The target is a response regulator receiver domain-containing protein from Gammaproteobacteria.

Target sequence (residues named without a prefix): MIKVLLVDDHELVRTGIRRILQDVKGFSVIGEVCSGEEAVQFCRKEEPDVVLMDIQMPGIGGLEATKRIIRYSPDVKIIVLTVHSEDPIPTKVMQIGAAGYLTKSAGPEEMINAVRAVNAT

Starting antibody Fv (heavy chain H:, light chain L:, each numbered sequentially): VH: QVQLKESGPGLVAPSQSLSITCTVSGFSLTRFHANWVRQPPEKGLEWLGMILANGDLQYNSALKSRLSITKDNSKSQVFLKMNSLQTDDTARYYCAMSDKRGDSEYWGQGTLVTVSA VL: NIMMTQSPSSLAVSAGEKVTMSCKSSQSLYQKYMLKNLLAWYQQKPGQSPKLLIYWASTRASGVPDRFTGSGSGTDFTLTINSVQTEDLAVYYCHQNYNGHTFGGGTKLEIK

The predicted pose of the binder on its target:
């Protein structure tokens, strides 16, 4: 059972992702939060296996949240979600310590595969 | 101070089952993947299977019908069971732990299992 | 079912020489969601358990000397030892965890 945290400030995006994952055997969405700050606090109390982290959010944003979570909870795997697919953006995201990278245009199968790949390695 | 120690039967008759216990100290099995790897005398390494930190299982497809991997997180123990042993199952059996980044950084010293009449 | 082929099966060099060895996979090990090649190298000295040297094709594990360099991508990978030391006598295995887990057959390094 892969424990997943969804982090995105757009309710419709979070609902879409939850619907993709909720019917997949072996997945459990254990939380949904709307900000980087909330994601950091969630990970201090709970330990998800995988975090789907939107970059573009108000406040500290997804990249700073990723840095903070990895510093305090290095076993948490973070997949960053973004609209950008071209270098140097994916490389910079991975340099911060994200475990994976996925564009928001990815279909349901790609999202499921990304979560499984990151969790298994 | 992570330590892994395999404990097994040493000698097993053909057609019998093998049970090996890996006892782990220094970390929690809820945060690491536990791998079983064997090495026949003077031969290479063969991955047998893995129980993930979350309890999910993966097996070497060639051996899957004969393998069962379980763990007890509270006792820090990982178990390998292998059925229908034959002489070519003679090997040193290792447990190894990979962190959630997938690298097997922690290895036991292995336990020799000899399959002989 | 990813097959891993290592070459040569054995080699012997003098201390101080540069050594390269090859590992080839039957399919790409590049995980596009992780931006990593899921290939590792292990060293096994005589009478010892395997030791992780390199992961993600080119990242040295903690405590591994910088004379060990991993390179390559996709299906073709190389381990290089830039100035072989006598303690490097070992069998070297590549390993993939892209889909399932597979070790290569090993390359035995001897020191002349």
């Amino acid at each position: 059972m892969i424990k997943v945290l969804l982090v995105d400030d757009h309710e419709l995006v979070r609902t879409g992702i939850r619907r993709i994952l909720q019917d997949v055997k072996g997945f459990s969405v254990i939380g949904e939060v709307c900000s980087g700050e909330e994601a950091v606090q969630f990970c201090r109390k709970e330990e998800p296996d995988v975090v789907l982290m939107d970059i573009q959010m108000p406040g500290i944003g997804g990249l700073e949240a990723t840095k903070r979570i990895i510093r305090y909870s290095p076993d948490v795997k973070i997949i960053v979600l973004t609209v950008h697919s071209e270098d140097p953006i994916p490389t910079k995201v991975m340099q911060i310590g994200a475990a994976g990278y996925l564009t928001k245009s990815a279909g349901p199968e790609e999202m499921i595969n990304a979560v499984r790949a990151v969790n298994a390695t | 101070q992570v330590q892994l120690k395999e404990s097994g039967p040493g000698l097993v008759a053909p057609s019998q089952s093998l049970s090996i216990t890996c006892t782990v100290s220094g970390f929690s099995l809820t945060r690491f993947h536990a791998n079983w790897v064997r090495q026949p005398p003077e031969k290479g390494l063969e991955w047998l299977g893995m129980i993930l930190a979350n309890g999910d299982l993966q097996y070497n497809s060639a051996l899957k019908s004969r393998l069962s991997i379980t763990k007890d997180n509270s006792k820090s123990q990982v178990f390998l069971k292998m059925n229908s042993l034959q002489t070519d199952d003679t090997a040193r059996y290792y447990c190894a732990m990979s962190d959630k980044r997938g690298d097997s950084e922690y290895w036991g010293q292995g336990t020799l299992v000899t399959v002989s009449a | 079912n990813i097959m891993m082929t290592q070459s040569p099966s054995s080699l012997a060099v003098s201390a101080g020489e540069k050594v390269t060895m090859s590992c080839k996979s039957s399919q790409s090990l590049y995980q596009k969601y992780m931006l990593k090649n899921l290939l590792a190298w292990y060293q096994q000295k005589p009478g010892q358990s395997p030791k992780l040297l390199i992961y993600w094709a080119s990242t040295r594990a903690s405590g591994v000397p910088d004379r060990f360099t991993g390179s390559g991508s996709g299906t073709d990978f190389t381990l290089t030892i830039n100035s072989v030391q006598t303690e490097d006598l070992a069998v070297y295995y590549c390993h993939q965890n892209y889909n399932g887990h597979t070790f290569g057959g090993g390359t035995k390094l001897e020191i002349k």

All structures and outcomes here are model predictions, so experiments could show different effects on binding.

## Mutant 1

How does the starting design respond to L:Tyr33 to Ser and L:Leu38 to Asn, both in CDR-L1?

The mutant ranks far lower, with no reliable bound structure. L:Tyr33 originally makes a backbone-to-backbone hydrogen bond with the target's Tyr101 and rests against Leu102, Glu110, Asn113 and Ala114, while L:Leu38 only grazes Thr121. Serine is probably too small to cover the ring's patch, though the pair cannot be separated. The starting design remains the incumbent, the best so far.

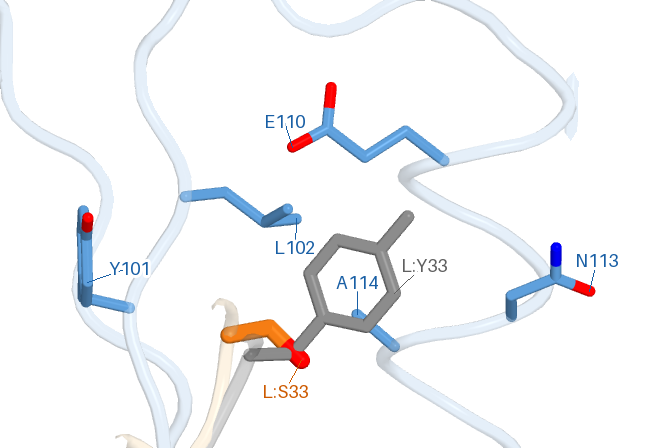
L:Tyr33 to Ser by Tyr101, Leu102, Glu110, Asn113 and Ala114, with the old side chain gray, the new one orange and the target blue. Dashes in these pictures mark polar contacts in a single prediction; the text goes by what most predictions agree on, which may be fewer bonds.

## Mutant 2

What comes of H:Ser98 to Ala and H:Arg101 to Thr in CDR-H3?

This pair ranks higher and is carried forward. Neither version of H:98 makes steady target contact, and H:101 brushes Thr121 before and after. H:Lys100 even loses its backbone hydrogen bond to Lys77, so the contacts do not explain the gain.

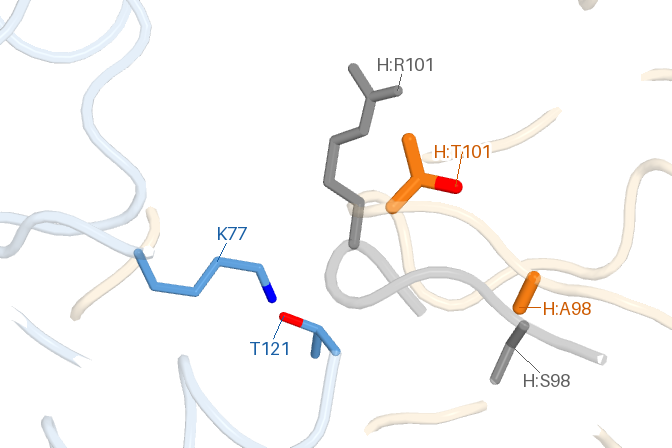
H:Arg101 to Thr and H:Ser98 to Ala, with Lys77 and Thr121.

## Mutant 3

Where do H:Thr30 to Trp and H:Arg31 to Lys, in CDR-H1, leave the design?

It ranks about level with the incumbent, which stays. H:30 has no lasting contact as either residue. H:Arg31 lies against Asp75 and forms a salt bridge with it; lysine keeps the contact without the bridge. Another long, positive side chain appears acceptable here.

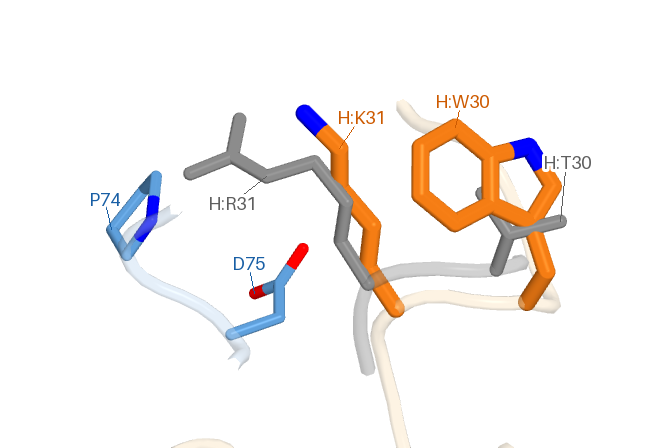
H:Arg31 to Lys and H:Thr30 to Trp, with Pro74 and Asp75.

## Mutant 4

What if H:Arg31 to Lys comes with three CDR-L1 edits: L:Gln31 to Asn, L:Met34 to Leu and L:Lys36 to Arg?

The result ranks far lower and is dropped. H:Lys31 keeps the Asp75 salt bridge, L:Leu34 adds Ala117 and Val118 to methionine's contact with Thr121, and L:Arg36 just reaches Met94. However, L:Asn31 only skims Ala117, where glutamine sat snugly, and H:Asn54 loses its hydrogen bond to Asp49. Either loss might contribute, and the added contacts evidently do not compensate.

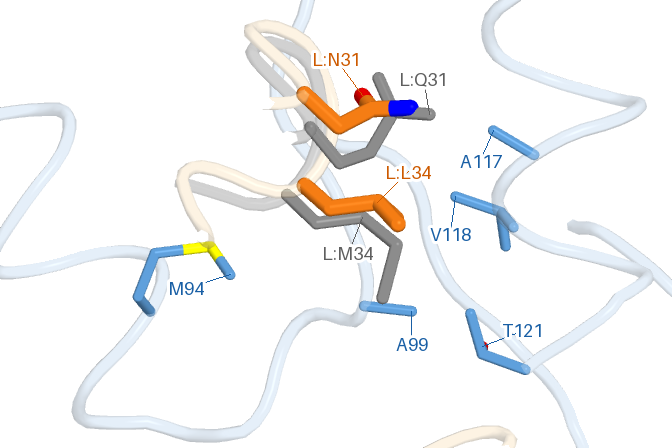
L:Met34 to Leu and L:Gln31 to Asn, with Met94, Ala99, Ala117, Val118 and Thr121.

## Mutant 5

How do H:Arg31 to Lys and L:Gln31 to Asn fare as a pair?

They rank far below the incumbent and are discarded. H:Lys31 bridges to both Glu47 and Asp75, but L:Asn31 again falls short of proper contact with Ala117, and H:Asn54 leaves Asp49. Since mutant 3 tolerates the lysine, suspicion falls on the asparagine, which is one methylene shorter than glutamine. It is never tested alone, so this remains an inference.

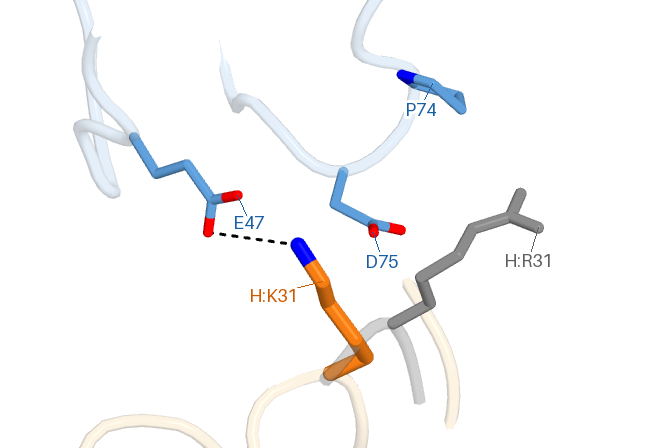
H:Arg31 to Lys, with Glu47, Pro74 and Asp75.

## Mutant 6

What follows from H:Thr101 to Pro in CDR-H3 and L:Leu38 to Ile in CDR-L1?

The design ranks lower, so the incumbent holds. Both positions graze Thr121 before and after. Elsewhere, H:His33 shifts its hydrogen bond from the backbone of Thr121 to that of Asn119, H:Lys100 gains one to the Pro74 backbone, and H:Asn54 loses Asp49. Proline's rigidity or isoleucine's branching near the backbone may reshape the loops.

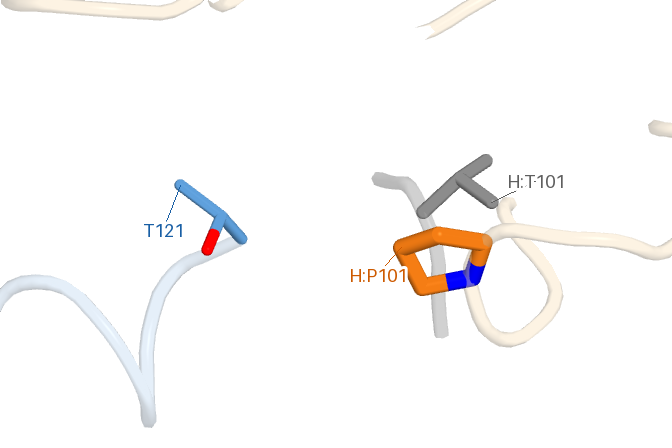
H:Thr101 to Pro, with Thr121.

## Mutant 7

What is the effect of H:Asp56 to Phe in CDR-H2 with L:Lys32 to Arg in CDR-L1?

A far lower rank results, and neither edit is kept. L:Arg32 preserves lysine's salt bridge with Glu110. H:Phe56 leans on Met1 and Ile2 but cannot make aspartate's hydrogen bond to the Met1 backbone. That exposed backbone plausibly prefers a polar partner, although the arginine may share the blame.

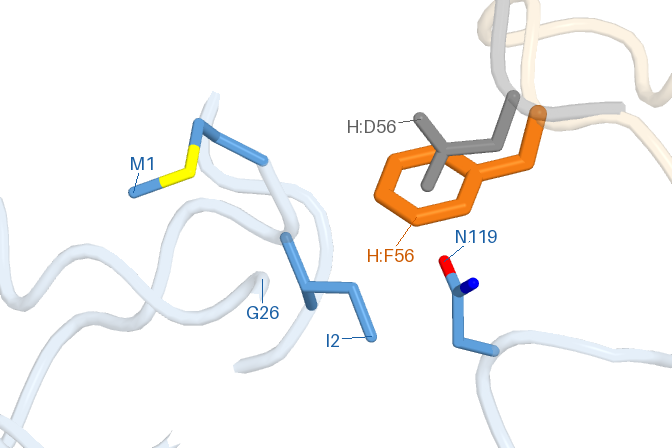
H:Asp56 to Phe, with Met1, Ile2, Gly26 and Asn119.

## Mutant 8

How does the design take H:Arg31 to Gly, H:Asn54 to Pro, H:Asp56 to Thr and L:Tyr33 to His?

It ranks far lower and cannot be placed on the target with confidence. The incumbent, which stays, uses all these residues: H:Arg31 pairs with Asp75, H:Asn54 and H:Asp56 hydrogen-bond to Asp49 and the Met1 backbone respectively, and L:Tyr33 covers the patch around Leu102. Glycine has no charge, proline has no hydrogen-bonding side chain and histidine has a smaller ring, so several causes are possible.

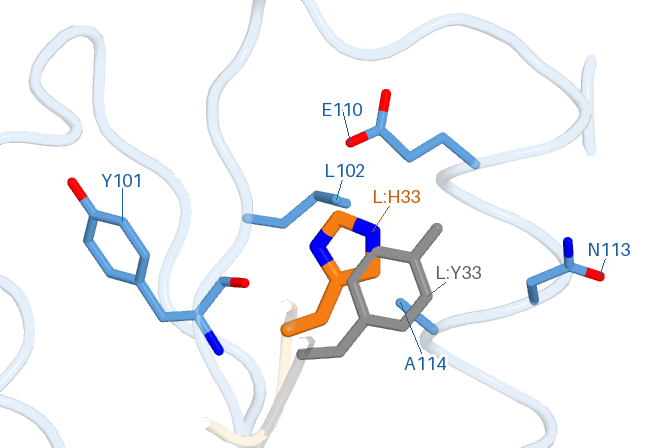
L:Tyr33 to His, with Tyr101, Leu102, Glu110, Asn113 and Ala114.

## Mutant 9

What happens with H:Thr30 to Lys in CDR-H1 and L:Asn97 to His in CDR-L3?

The ranking hardly moves, and the incumbent is retained. Neither original residue holds a steady contact; the lysine adds none, and the histidine merely brushes Thr121. Together with mutant 3, this suggests that H:30 accepts quite different side chains because it lies outside the interface.

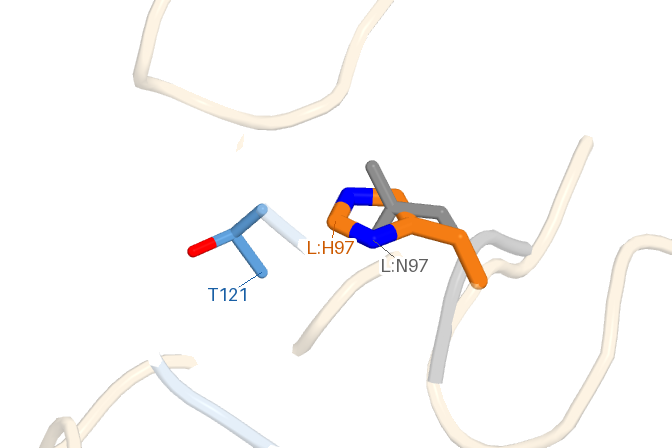
L:Asn97 to His, with Thr121.

## Mutant 10

Where does a design with H:Arg31 to Val and H:Lys100 to Gln land?

It ranks far lower, lacks a dependable binding position and is set aside. In the incumbent, H:Arg31 forms the Asp75 salt bridge, and H:Lys100 of CDR-H3 lightly touches Pro74, Lys77 and Thr121. Both edits remove positive charge near the acidic Asp75, a plausible cause that cannot be assigned to either alone.

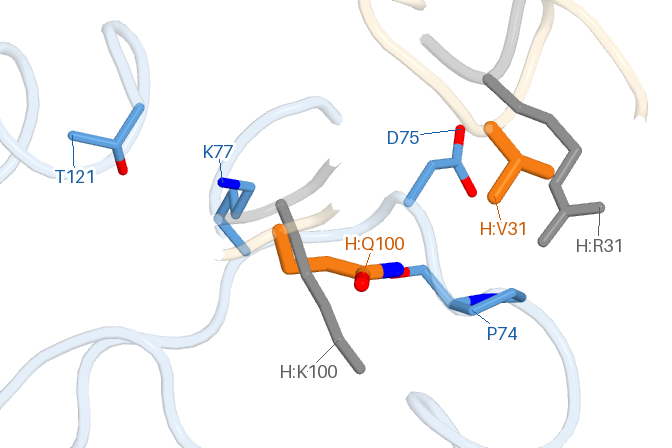
H:Lys100 to Gln and H:Arg31 to Val, with Pro74, Asp75, Lys77 and Thr121.

## Mutant 11

What do H:Asp99 to Asn in CDR-H3 and L:Tyr30 to Phe in CDR-L1 do?

Together they rank higher, making this the new incumbent. One edit removes a charge and the other a hydroxyl, but neither position contacts the target steadily before or after, so any effect is presumably indirect. H:His33 gains a hydrogen bond to the Asn119 backbone and H:Asn54 loses Asp49. Both shifts also occur in mutants 5 and 6, so they are poor guides to rank.

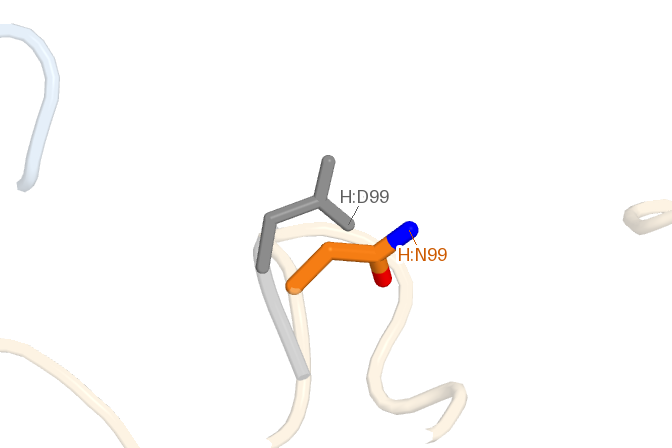
H:Asp99 to Asn, with no target residue close enough to be drawn.

## Mutant 12

How does H:Arg31 to Lys combine with H:Leu52 to Ile in CDR-H2?

The mutant ranks about the same and is not adopted. Lysine again touches Asp75 without the salt bridge. H:Ile52 keeps leucine's contact with Asn119 and adds Ala120, while L:Met34 picks up Ala117 and Val118. These conservative swaps seem tolerated, but the extra packing brings no net benefit.

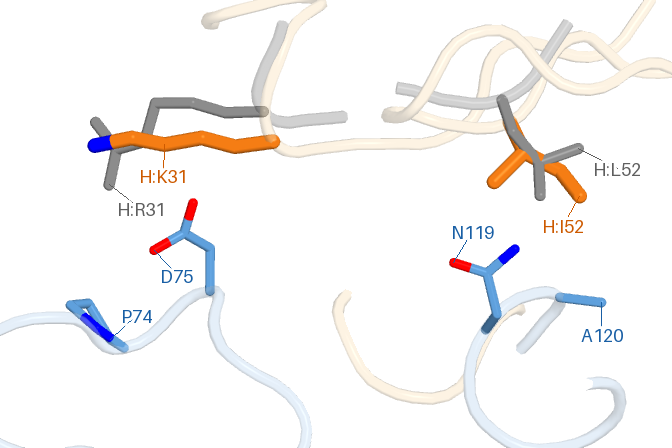
H:Arg31 to Lys and H:Leu52 to Ile, with Pro74, Asp75, Asn119 and Ala120.

## Mutant 13

What results from H:Met50 to Leu, L:Lys32 to Leu, L:Leu35 to Tyr and L:Leu38 to Ile?

This set ranks far lower, with no trustworthy complex, and the incumbent stands. H:Met50 and L:Leu38 only graze Ala120 and Thr121 respectively. L:Lys32, however, forms a salt bridge with Glu110 that leucine cannot, and L:Leu35 nestles against the nonpolar Pro90 and Met94, where tyrosine may be too bulky. No single edit is isolated.

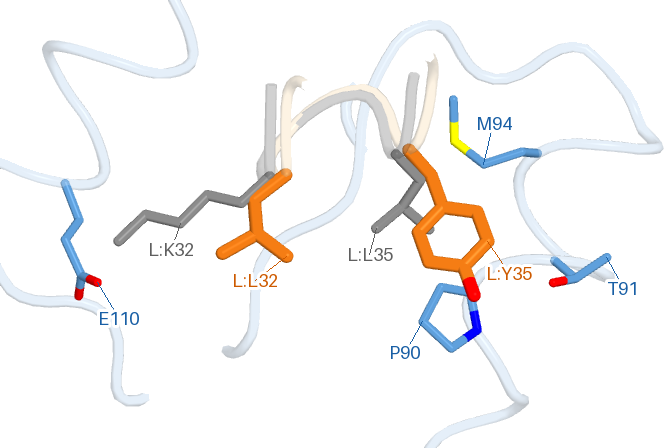
L:Leu35 to Tyr and L:Lys32 to Leu, with Pro90, Thr91, Met94 and Glu110.

## Mutant 14

What about H:Leu52 to His, H:Asn54 to Lys and H:Asp56 to Asn in CDR-H2, plus L:Tyr33 to Trp?

The combination ranks far lower and is dropped. H:His52 hydrogen-bonds to the Asn119 backbone and H:Lys54 forms a salt bridge with Asp49. L:Trp33 keeps the Tyr101 backbone bond, hydrogen-bonds to Glu110 and reaches Ala117, but gives up Leu102. Meanwhile, H:54 and H:56 both lose their hydrogen bonds to the Met1 backbone, and H:His33 loses its bond to Asn119. The lost contacts may matter more than the new ones.

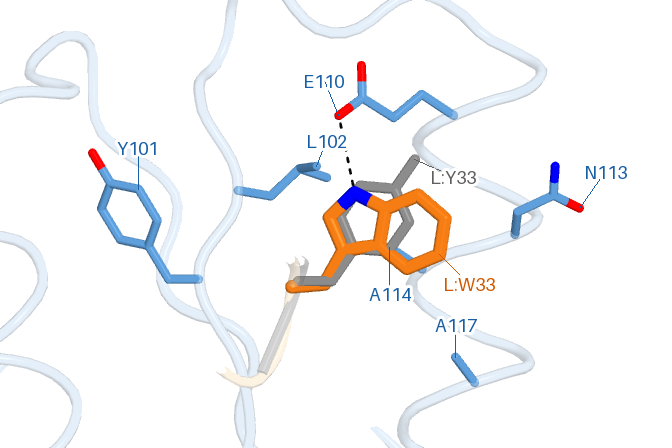
L:Tyr33 to Trp, with Tyr101, Leu102, Glu110, Asn113, Ala114 and Ala117.

## Mutant 15

How do H:Thr101 to Arg, H:Asp103 to Gly and H:Glu105 to Asp in CDR-H3 fare alongside L:Gly100 to Leu in CDR-L3?

The mutant ranks higher and becomes the incumbent. The restored H:Arg101 lies against Pro74, whereas threonine only brushed Thr121; the other edited positions have no steady contacts. H:Lys100 regains its backbone bond to Lys77, H:Asn54 meets Asp49 and L:Met34 meets Val118, while H:His33 loses its Asn119 bond. A more positive CDR-H3 may suit the area around Asp75. Yet mutant 2 improves while removing this arginine, so its value probably depends on its neighbours.

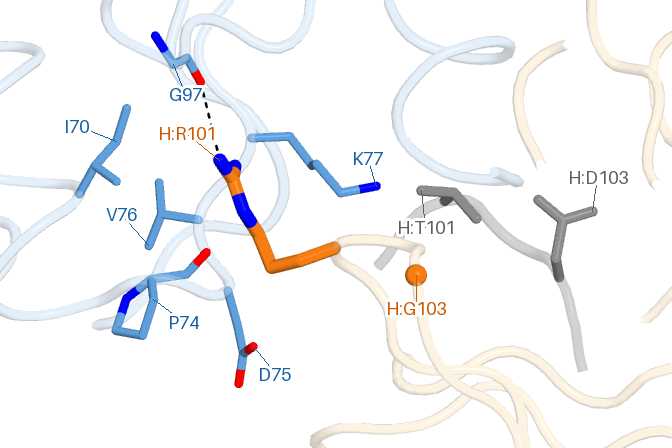
H:Thr101 to Arg and H:Asp103 to Gly, with the old binder laid onto the new pose beside Ile70, Pro74, Asp75, Val76, Lys77 and Gly97.

## Mutant 16

What is the outcome of H:Arg31 to Leu, H:Leu52 to Tyr, H:Asp56 to Ser and H:Arg101 to Val?

The design ranks far below the incumbent, with no credible bound arrangement, and is discarded. The original residues engage Asp75, Asn119 with Ala120, the Met1 backbone and Pro74, respectively. Lost charge, added bulk at H:52 or shorter reach at H:56 could each be responsible.

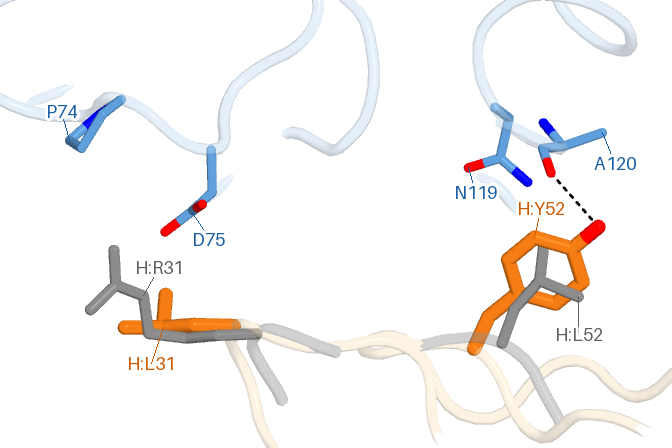
H:Leu52 to Tyr and H:Arg31 to Leu, with Pro74, Asp75, Asn119 and Ala120.

## What this target wants

Mutant 15 is the best overall, ranking far higher than the start with a confidently predicted interface. It carries H:Ser98 to Ala, H:Asp99 to Asn, H:Asp103 to Gly, H:Glu105 to Asp, L:Tyr30 to Phe and L:Gly100 to Leu.

Final sequence: VH: QVQLKESGPGLVAPSQSLSITCTVSGFSLTRFHANWVRQPPEKGLEWLGMILANGDLQYNSALKSRLSITKDNSKSQVFLKMNSLQTDDTARYYCAMANKRGGSDYWGQGTLVTVSA VL: NIMMTQSPSSLAVSAGEKVTMSCKSSQSLFQKYMLKNLLAWYQQKPGQSPKLLIYWASTRASGVPDRFTGSGSGTDFTLTINSVQTEDLAVYYCHQNYNLHTFGGGTKLEIK

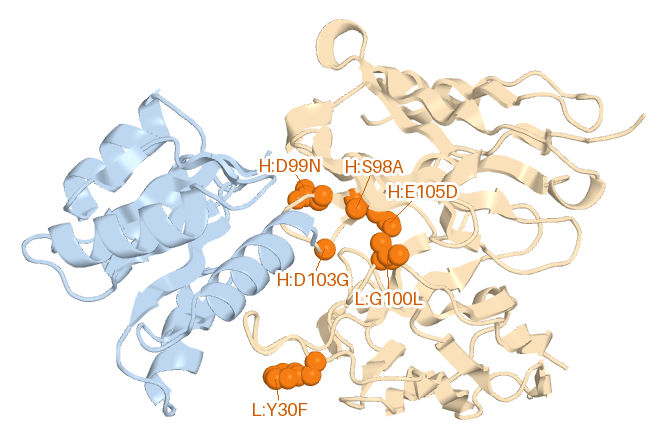
The whole final complex, with the target pale blue, the binder pale orange and side chains that differ from the start as orange spheres.

The predictions favor preserving the contact residues and varying their surroundings, mainly in CDR-H3, since none of the retained edits touches the target steadily. Edits always come in groups, so individual preferences are inferred.

In CDR-L1, they favor tyrosine at L:33 over the Leu102 patch, glutamine's reach at L:31 toward Ala117, lysine at L:32 opposite Glu110, and nonpolar L:Met34 and L:Leu35 against Val118, Thr121, Pro90 and Met94. On the heavy chain, they favor arginine or lysine at H:31 facing Asp75, leucine or isoleucine at H:52 beside Asn119, and polar H:Asn54 and H:Asp56 for the Met1 backbone. H:His33, H:Lys100 and H:Arg101 complete the interface at Thr121, Lys77 and Pro74.

The predictions argue against removing the charge at H:31, shortening L:Gln31, or replacing L:Tyr33, L:Leu38 or H:Asp56. Every mutant that does so ranks lower, even when it gains contacts elsewhere.